# Fitting a nanobody to a CdiI immunity protein

A helix-borne leucine, met by aromatic and aliphatic side chains from the binder, marks this site on the target, a CdiI immunity protein domain-containing protein from Eubacteriales. Every structure and outcome here is a computed prediction, with no assay behind it.

Target sequence: MDESVQVKSIFNDFYVLFNANKGVLALYDKYKDSNLFMALIGNLDLAVESDANMIMKETYAFYKRYADRELSDEDWDAAVEDFKRINNAWDNQWCKEHMLELLGILEAQEKERKSKQVA

Starting nanobody: EVQLVESGGGLVQPGGSLRLSCAASGRGFYAYYYGWFRQAPGKGRELVASIRVKSGSTYYPDSVEGRFTISRDNAKRMVYLQMNSLRAEDTAVYYCAALGRVPGEPPRMYWGQGTQVTVSS

A model of the two together, with the target as the first chain:
Amino acid sequence: MDESVQVKSIFNDFYVLFNANKGVLALYDKYKDSNLFMALIGNLDLAVESDANMIMKETYAFYKRYADRELSDEDWDAAVEDFKRINNAWDNQWCKEHMLELLGILEAQEKERKSKQVA
Amino acid sequence: EVQLVESGGGLVQPGGSLRLSCAASGRGFYAYYYGWFRQAPGKGRELVASIRVKSGSTYYPDSVEGRFTISRDNAKRMVYLQMNSLRAEDTAVYYCAALGRVPGEPPRMYWGQGTQVTVSS
């Protein structure tokens, strides 16, 4: 599955079950190999006690802003500043942990893109 | 080492009841959620009950809602699944699970060994 499609799938499935109070742990076997998914459930207590919908809207928008495109040094500087801004605004470990995974996904995508350009 | 040990499985007639128990142990272990999953022969594993440790909030899928009840005893570090009005389709291996962590490690799912429940005439 394309990484961007996987991120969207995880966010959509988590959002639906979380908001329906329908046991997000039902998703474990589908997504257990995803570090992003494990970050979303790893601090689930904090998600329940936060404005999780608004956090996820903003963290997914962050991912979408930088995913699936070539990133200049200025784009990376902007991504780091967005990362800091979002984490400071929410001050929430659940937000911080899945934001770290999203940033890691963006870094891996860019590293793979540059690797293919060299090869 | 974190361990979850199930007990209470067995053979029961349709319409009967059974109570599963799960003893949780582990130095420093902190669970956020406990759950019961089941897996019938040739089928995928499915969640049948979960409980949030902090609030006691529970979840059940439609297939068992009203028949199964998850509960906890904090002092004894026990998790229970009361299963009433059992049907043949409830026949499965039942697994206790915990979402939690030990200090210095990332959170993960911990699993028991499973206990067989058979509903048969």

Residues are numbered sequentially along each chain, with no antibody scheme. The leucine is the target's Leu25, covered at the start by the binder's Tyr33, Phe37, Leu47 and Leu99. Each trial mutates the current lead, the best design so far.

## F29D

Does F29D reduce predicted binding? No, it increases it, and the variant becomes the current lead.

Neither side chain at this CDR1 position touches the target steadily. The binder's nearby Tyr32, however, gains hydrogen bonds to the backbone of target Ile41 and Gly42, suggesting an indirect effect on the loop. The gain comes despite binder Arg45 nearing the like-charged target Lys32.

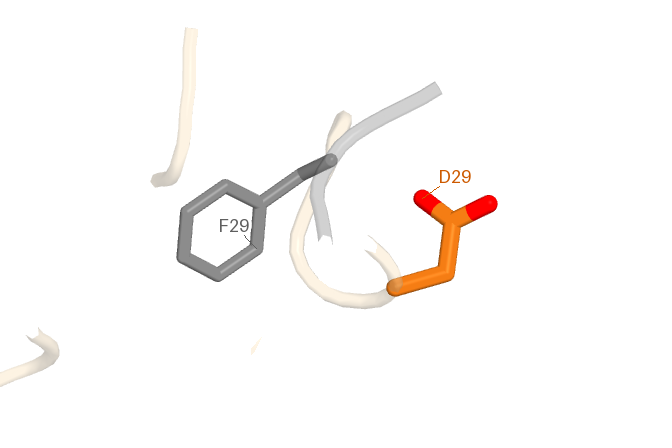
F29D, with the old binder laid onto the new pose and the old side chain gray, the new orange; no target residue (blue in close-ups) is near enough to draw. In every panel, a dashed line is a polar contact in that particular model; the discussion ignores those that don't recur across predictions.

## R52T and S55K

Do R52T and S55K improve predicted binding, or are they a liability? They are a large liability.

In CDR2, Arg52 forms a salt bridge with target Asp45 and rests against Val48, while threonine makes no steady contact. Lys55 reaches target Glu49 with a salt bridge that serine lacks, but evidently does not compensate.

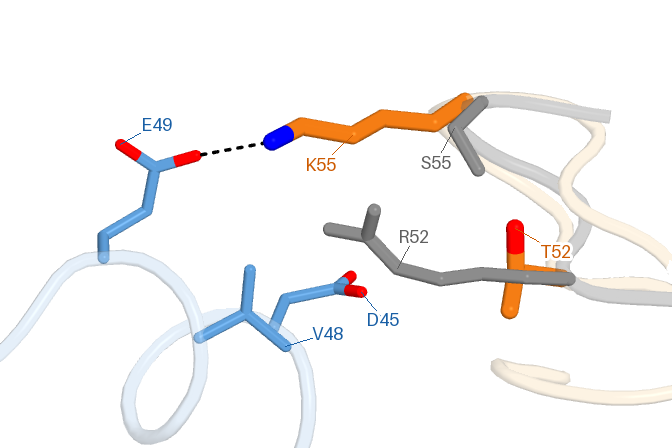
R52T and S55K beside target Asp45, Val48 and Glu49.

## R52T

Would R52T alone tighten or loosen the modelled grip? Loosen it, sharply.

The contacts with target Asp45 and Val48 vanish again, and binder Arg101 loses its hydrogen bond to the target's Gly42 backbone. Threonine is therefore enough for a large loss, perhaps because it leaves Asp45 without a partner here.

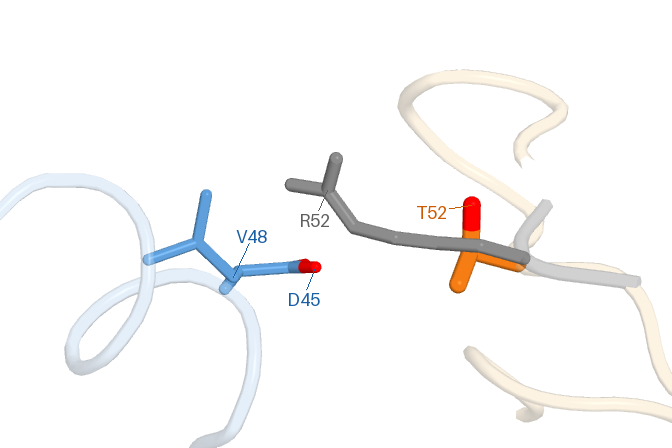
R52T beside target Asp45 and Val48.

## R52S and Y59F

If the variant with R52S and Y59F were made, would it lose grip? No, its grip is predicted to tighten, and it becomes the current lead.

Ser52 replaces the salt bridge to target Asp45 with a hydrogen bond, so a positive charge is apparently dispensable. Phe59, also in CDR2, gives up tyrosine's contacts with target Lys22, including a backbone hydrogen bond, and lies against Asn21 and Gly23. Neither mutation can take sole credit.

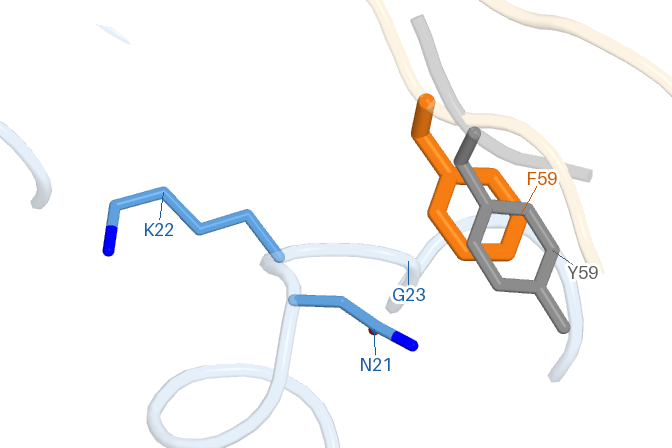
Y59F beside target Asn21, Lys22 and Gly23.

## L99F and M109W

Do L99F and M109W hurt or help predicted binding? They hurt it badly.

In the current lead, these CDR3 residues meet target Ile41 and Tyr28, respectively. With both enlarged, no reliable pose emerges. Crowding is plausible, but cannot be pinned on either one.

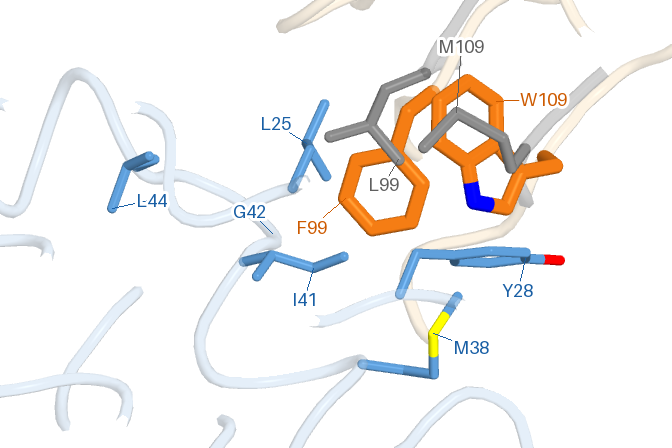
L99F and M109W with target Leu25, Tyr28, Met38, Ile41, Gly42 and Leu44.

## S55K

Does S55K reduce predicted binding? Yes, greatly.

Ser55 only grazes target Asp45. Lysine lies against target Glu49, this time without a salt bridge, while the binder loses Ser52's bond to Asp45 and Phe59's contact with Asn21. The long side chain may unsettle CDR2, despite its suitable charge.

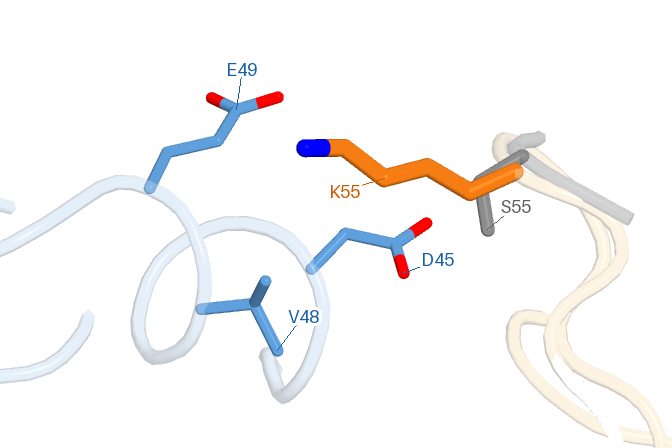
S55K beside target Asp45, Val48 and Glu49.

## Y33F and S52F

Do Y33F and S52F improve predicted binding, or are they a liability? They are a serious liability.

Phe33 in CDR1 keeps tyrosine's contacts with target Leu25 and Leu44. Phe52 reaches target Leu44 and Val48 but cannot hydrogen bond to Asp45, and the binder's Tyr32 and Arg101 each lose a bond to the target backbone. The added nonpolar contact seems a poor trade.

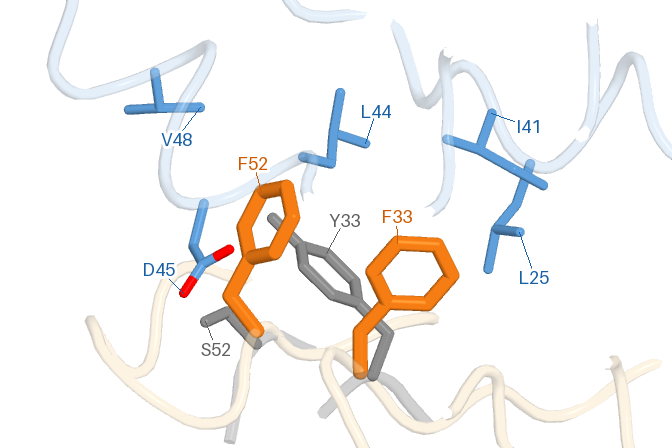
Y33F and S52F with target Leu25, Ile41, Leu44, Asp45 and Val48.

## F59Y and L99Y

Would F59Y with L99Y tighten or loosen the modelled grip? Loosen it considerably.

Tyr59 shifts from target Asn21 to Lys22. Tyr99 extends beyond leucine's contact with target Ile41 to Leu25, Met38 and Gly42, hydrogen bonding to the backbone of the last two. Yet binder Tyr32 loses contacts with Ile41 and Gly42, and Ser52 releases Asp45. The larger ring may gain its contacts at its neighbors' expense.

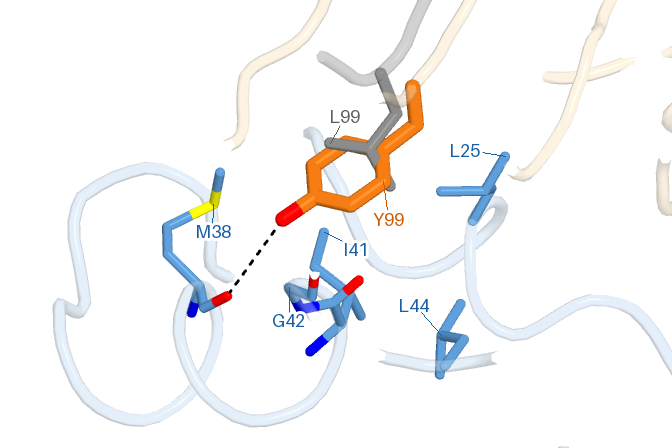
L99Y with target Leu25, Met38, Ile41, Gly42 and Leu44.

## Y33L and M109S

If the variant with Y33L and M109S were made, would it lose grip? Yes, the prediction is a far looser grip.

Tyr33 covers target Leu25 and Leu44, and Met109 meets Tyr28. Shrinking both leaves no trustworthy pose, possibly because too much nonpolar surface goes at once.

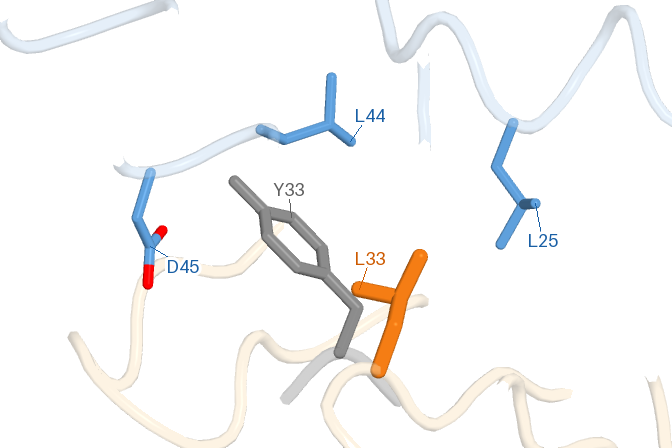
Y33L beside target Leu25, Leu44 and Asp45.

## S52I and F59V

Do S52I and F59V hurt or help predicted binding? They hurt it.

Ile52 merely brushes target Asp45 and Val48, without serine's hydrogen bond. Val59 keeps target Asn21 and Gly23 and adds Lys22. Binder Tyr33 gains bonds to the target backbone, but Tyr32 and Arg101 lose such bonds, and Lys54 loses its salt bridge to target Glu49.

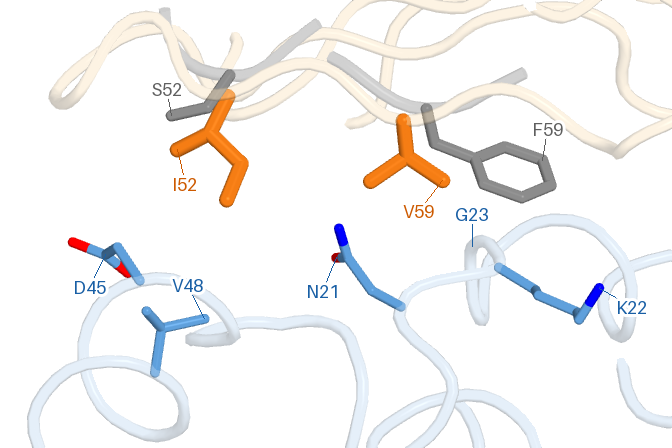
S52I and F59V with target Asn21, Lys22, Gly23, Asp45 and Val48.

## S57R and F59Y

Do S57R and F59Y reduce predicted binding? No, they increase it, and this variant becomes the current lead.

Arg57 in CDR2 just reaches target Asn21, where serine has no steady contact. The restored Tyr59 meets target Asn21 and Gly23, as phenylalanine does. These small differences do not explain the gain.

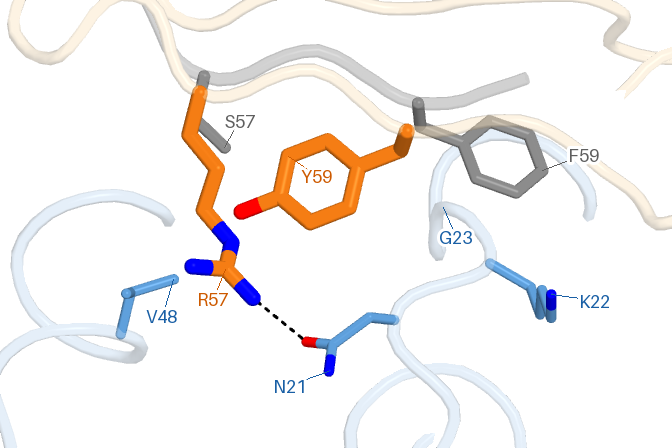
S57R and F59Y with target Asn21, Lys22, Gly23 and Val48.

## L99Q

Does L99Q improve predicted binding, or is it a liability? It is a major liability.

Leu99 now sits against target Leu25 and Ile41. With glutamine, the complex has no dependable pose. A polar amide probably suits these hydrocarbon side chains poorly.

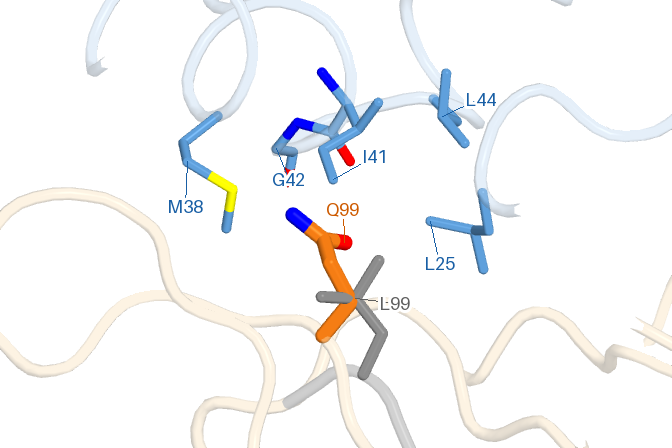
L99Q with target Leu25, Met38, Ile41, Gly42 and Leu44.

## Y32D

Would Y32D tighten or loosen the modelled grip? Loosen it.

Tyr32 lies on target Gly42 and hydrogen bonds to the backbone there and at Ile41. Aspartate hardly reaches Gly42, and the binder's Lys54 also loses target Glu49. Glycine leaves the backbone accessible, which likely rewards tyrosine's ring and reach.

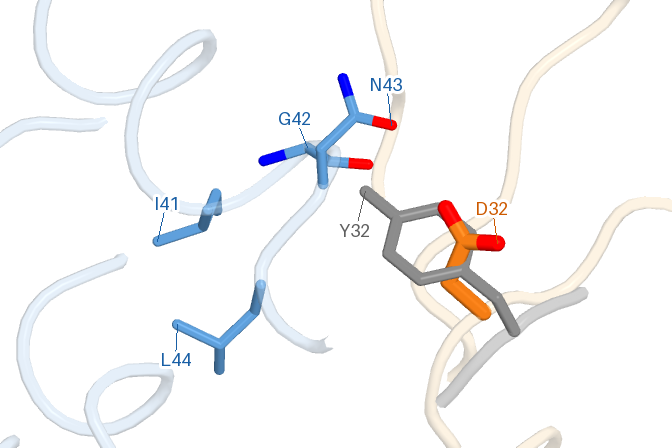
Y32D beside target Ile41, Gly42, Asn43 and Leu44.

## Y33L

If the Y33L variant were made, would it lose grip? Yes, its grip is expected to loosen.

Leucine keeps target Leu25 but loses Leu44, suggesting that spanning both takes a ring. Binder Ser55 gains a hydrogen bond to target Asp45, while Lys54 lets go of Asp45 and Glu49.

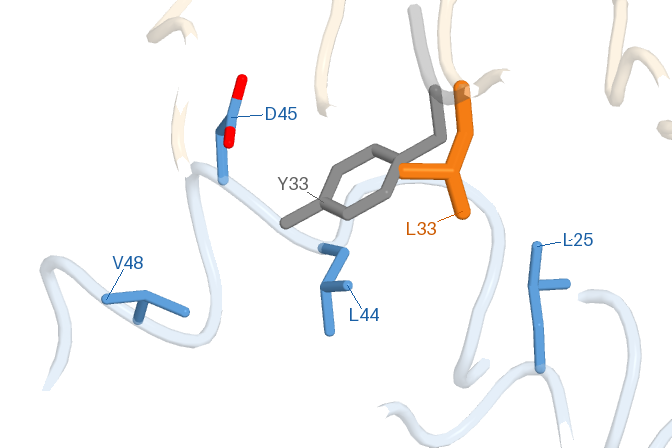
Y33L with target Leu25, Leu44, Asp45 and Val48.

## Y33T and S52D

Do Y33T and S52D hurt or help predicted binding? They hurt it severely.

Thr33 likewise keeps target Leu25 and loses Leu44. Asp52 makes no steady contact, and is probably repelled by target Asp45, serine's partner. Either mutation, or both, could be responsible.

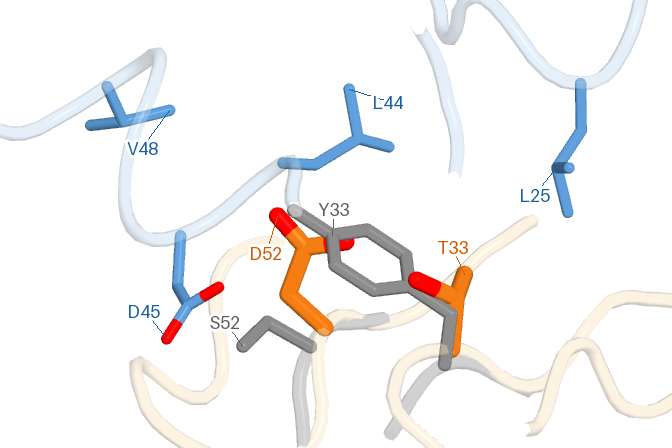
Y33T and S52D with target Leu25, Leu44, Asp45 and Val48.

## L99I

Does L99I reduce predicted binding? Yes, by a wide margin.

Isoleucine still meets target Leu25 and Ile41, so its own contacts do not explain the loss. The binder's Tyr33 and Ser55 gain bonds to target Asp45, but Met109 leaves Leu25 and Lys54 leaves Glu49. Branching nearer the backbone may shift the surrounding fit.

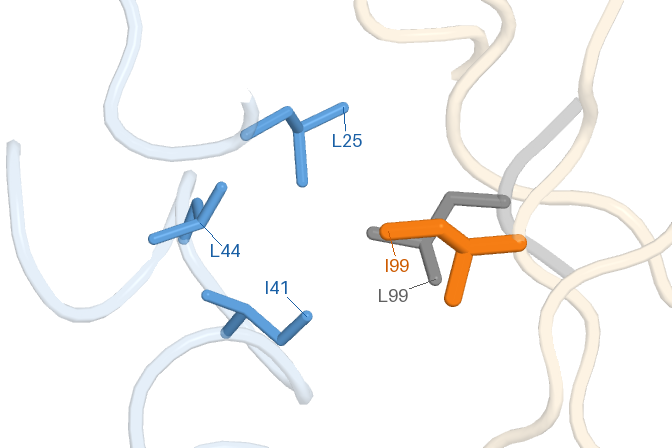
L99I with target Leu25, Ile41 and Leu44.

## P107I

Does P107I improve predicted binding, or is it a liability? It is a large liability.

Pro107 in CDR3 touches target Met38 and Gly42, and isoleucine keeps only Gly42. Binder Tyr32 and Arg101 lose bonds to the target backbone, and Met109 loses target Leu25. Proline's rigidity may hold the loop in place.

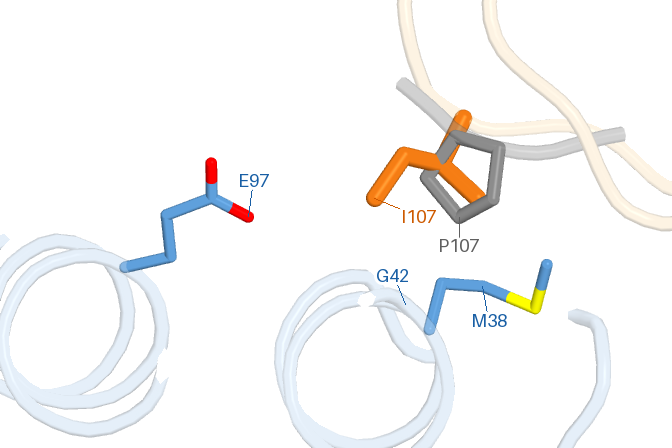
P107I with target Met38, Gly42 and Glu97.

## Y59F and L99F

Would Y59F with L99F tighten or loosen the modelled grip? Loosen it a great deal.

Phe59 keeps target Asn21 and Gly23, whereas Phe99 keeps Ile41 but trades Leu25 for Met38. Binder Tyr33 takes over from Tyr32 in bonding to target Ile41, and Lys54 loses Asp45 and Glu49. Position 99 is the likelier cause, though this trial does not isolate it.

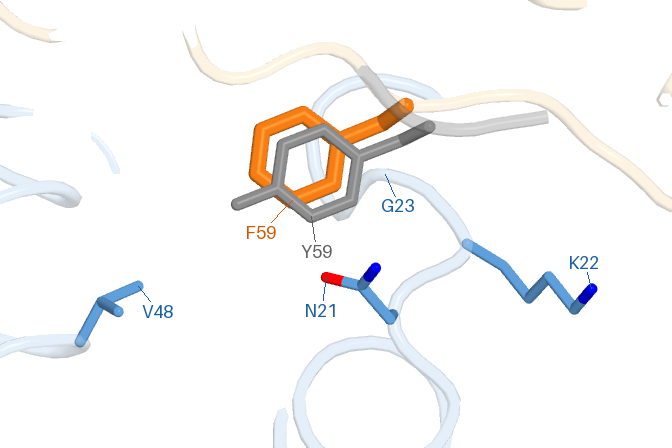
Y59F with target Asn21, Lys22, Gly23 and Val48.

## What the predictions favor

The best design comes from the trial of S57R and F59Y, and differs from the start by F29D, R52S and S57R. Its predicted binding is far better, and its modelled interface is confident.

Final nanobody: EVQLVESGGGLVQPGGSLRLSCAASGRGDYAYYYGWFRQAPGKGRELVASISVKSGRTYYPDSVEGRFTISRDNAKRMVYLQMNSLRAEDTAVYYCAALGRVPGEPPRMYWGQGTQVTVSS

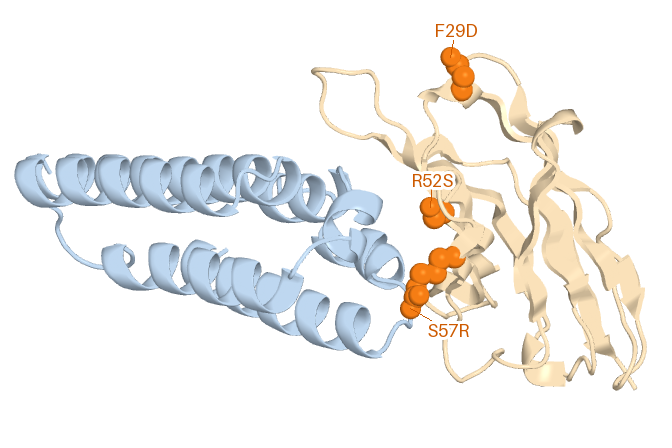
The final complex, with the target pale blue, the binder pale orange and side chains that differ from the start as orange spheres.

The predictions favor close nonpolar cover for the target's Leu25, Ile41 and Leu44: an aromatic ring at binder position 33 and leucine specifically at 99, supported by Phe37 and Leu47. The binder's Met109 and Trp111 cover target Tyr28. Around target Gly42, the favored binder residues are Tyr32 and Arg101, which bond to the backbone, and Pro107.

Target Asp45 appears to want a hydrogen-bond donor that reaches it from binder position 52, serine in the best design. The target's Asn21 and Gly23 accept either tyrosine or phenylalanine at binder position 59. Salt bridges complete the modelled interface, though no trial tests these directly: binder Arg45, Lys54 and Arg101 pair with target Asp29, Glu49 and Glu97, and binder Asp62 and Glu65 with target Lys22.

The predictions argue against replacing the binder's Leu99 or Pro107, shrinking Tyr32 or Tyr33, and placing threonine at 52 or lysine at 55. Nonpolar or acidic residues at 52 also fare poorly, though they appear only alongside other mutations.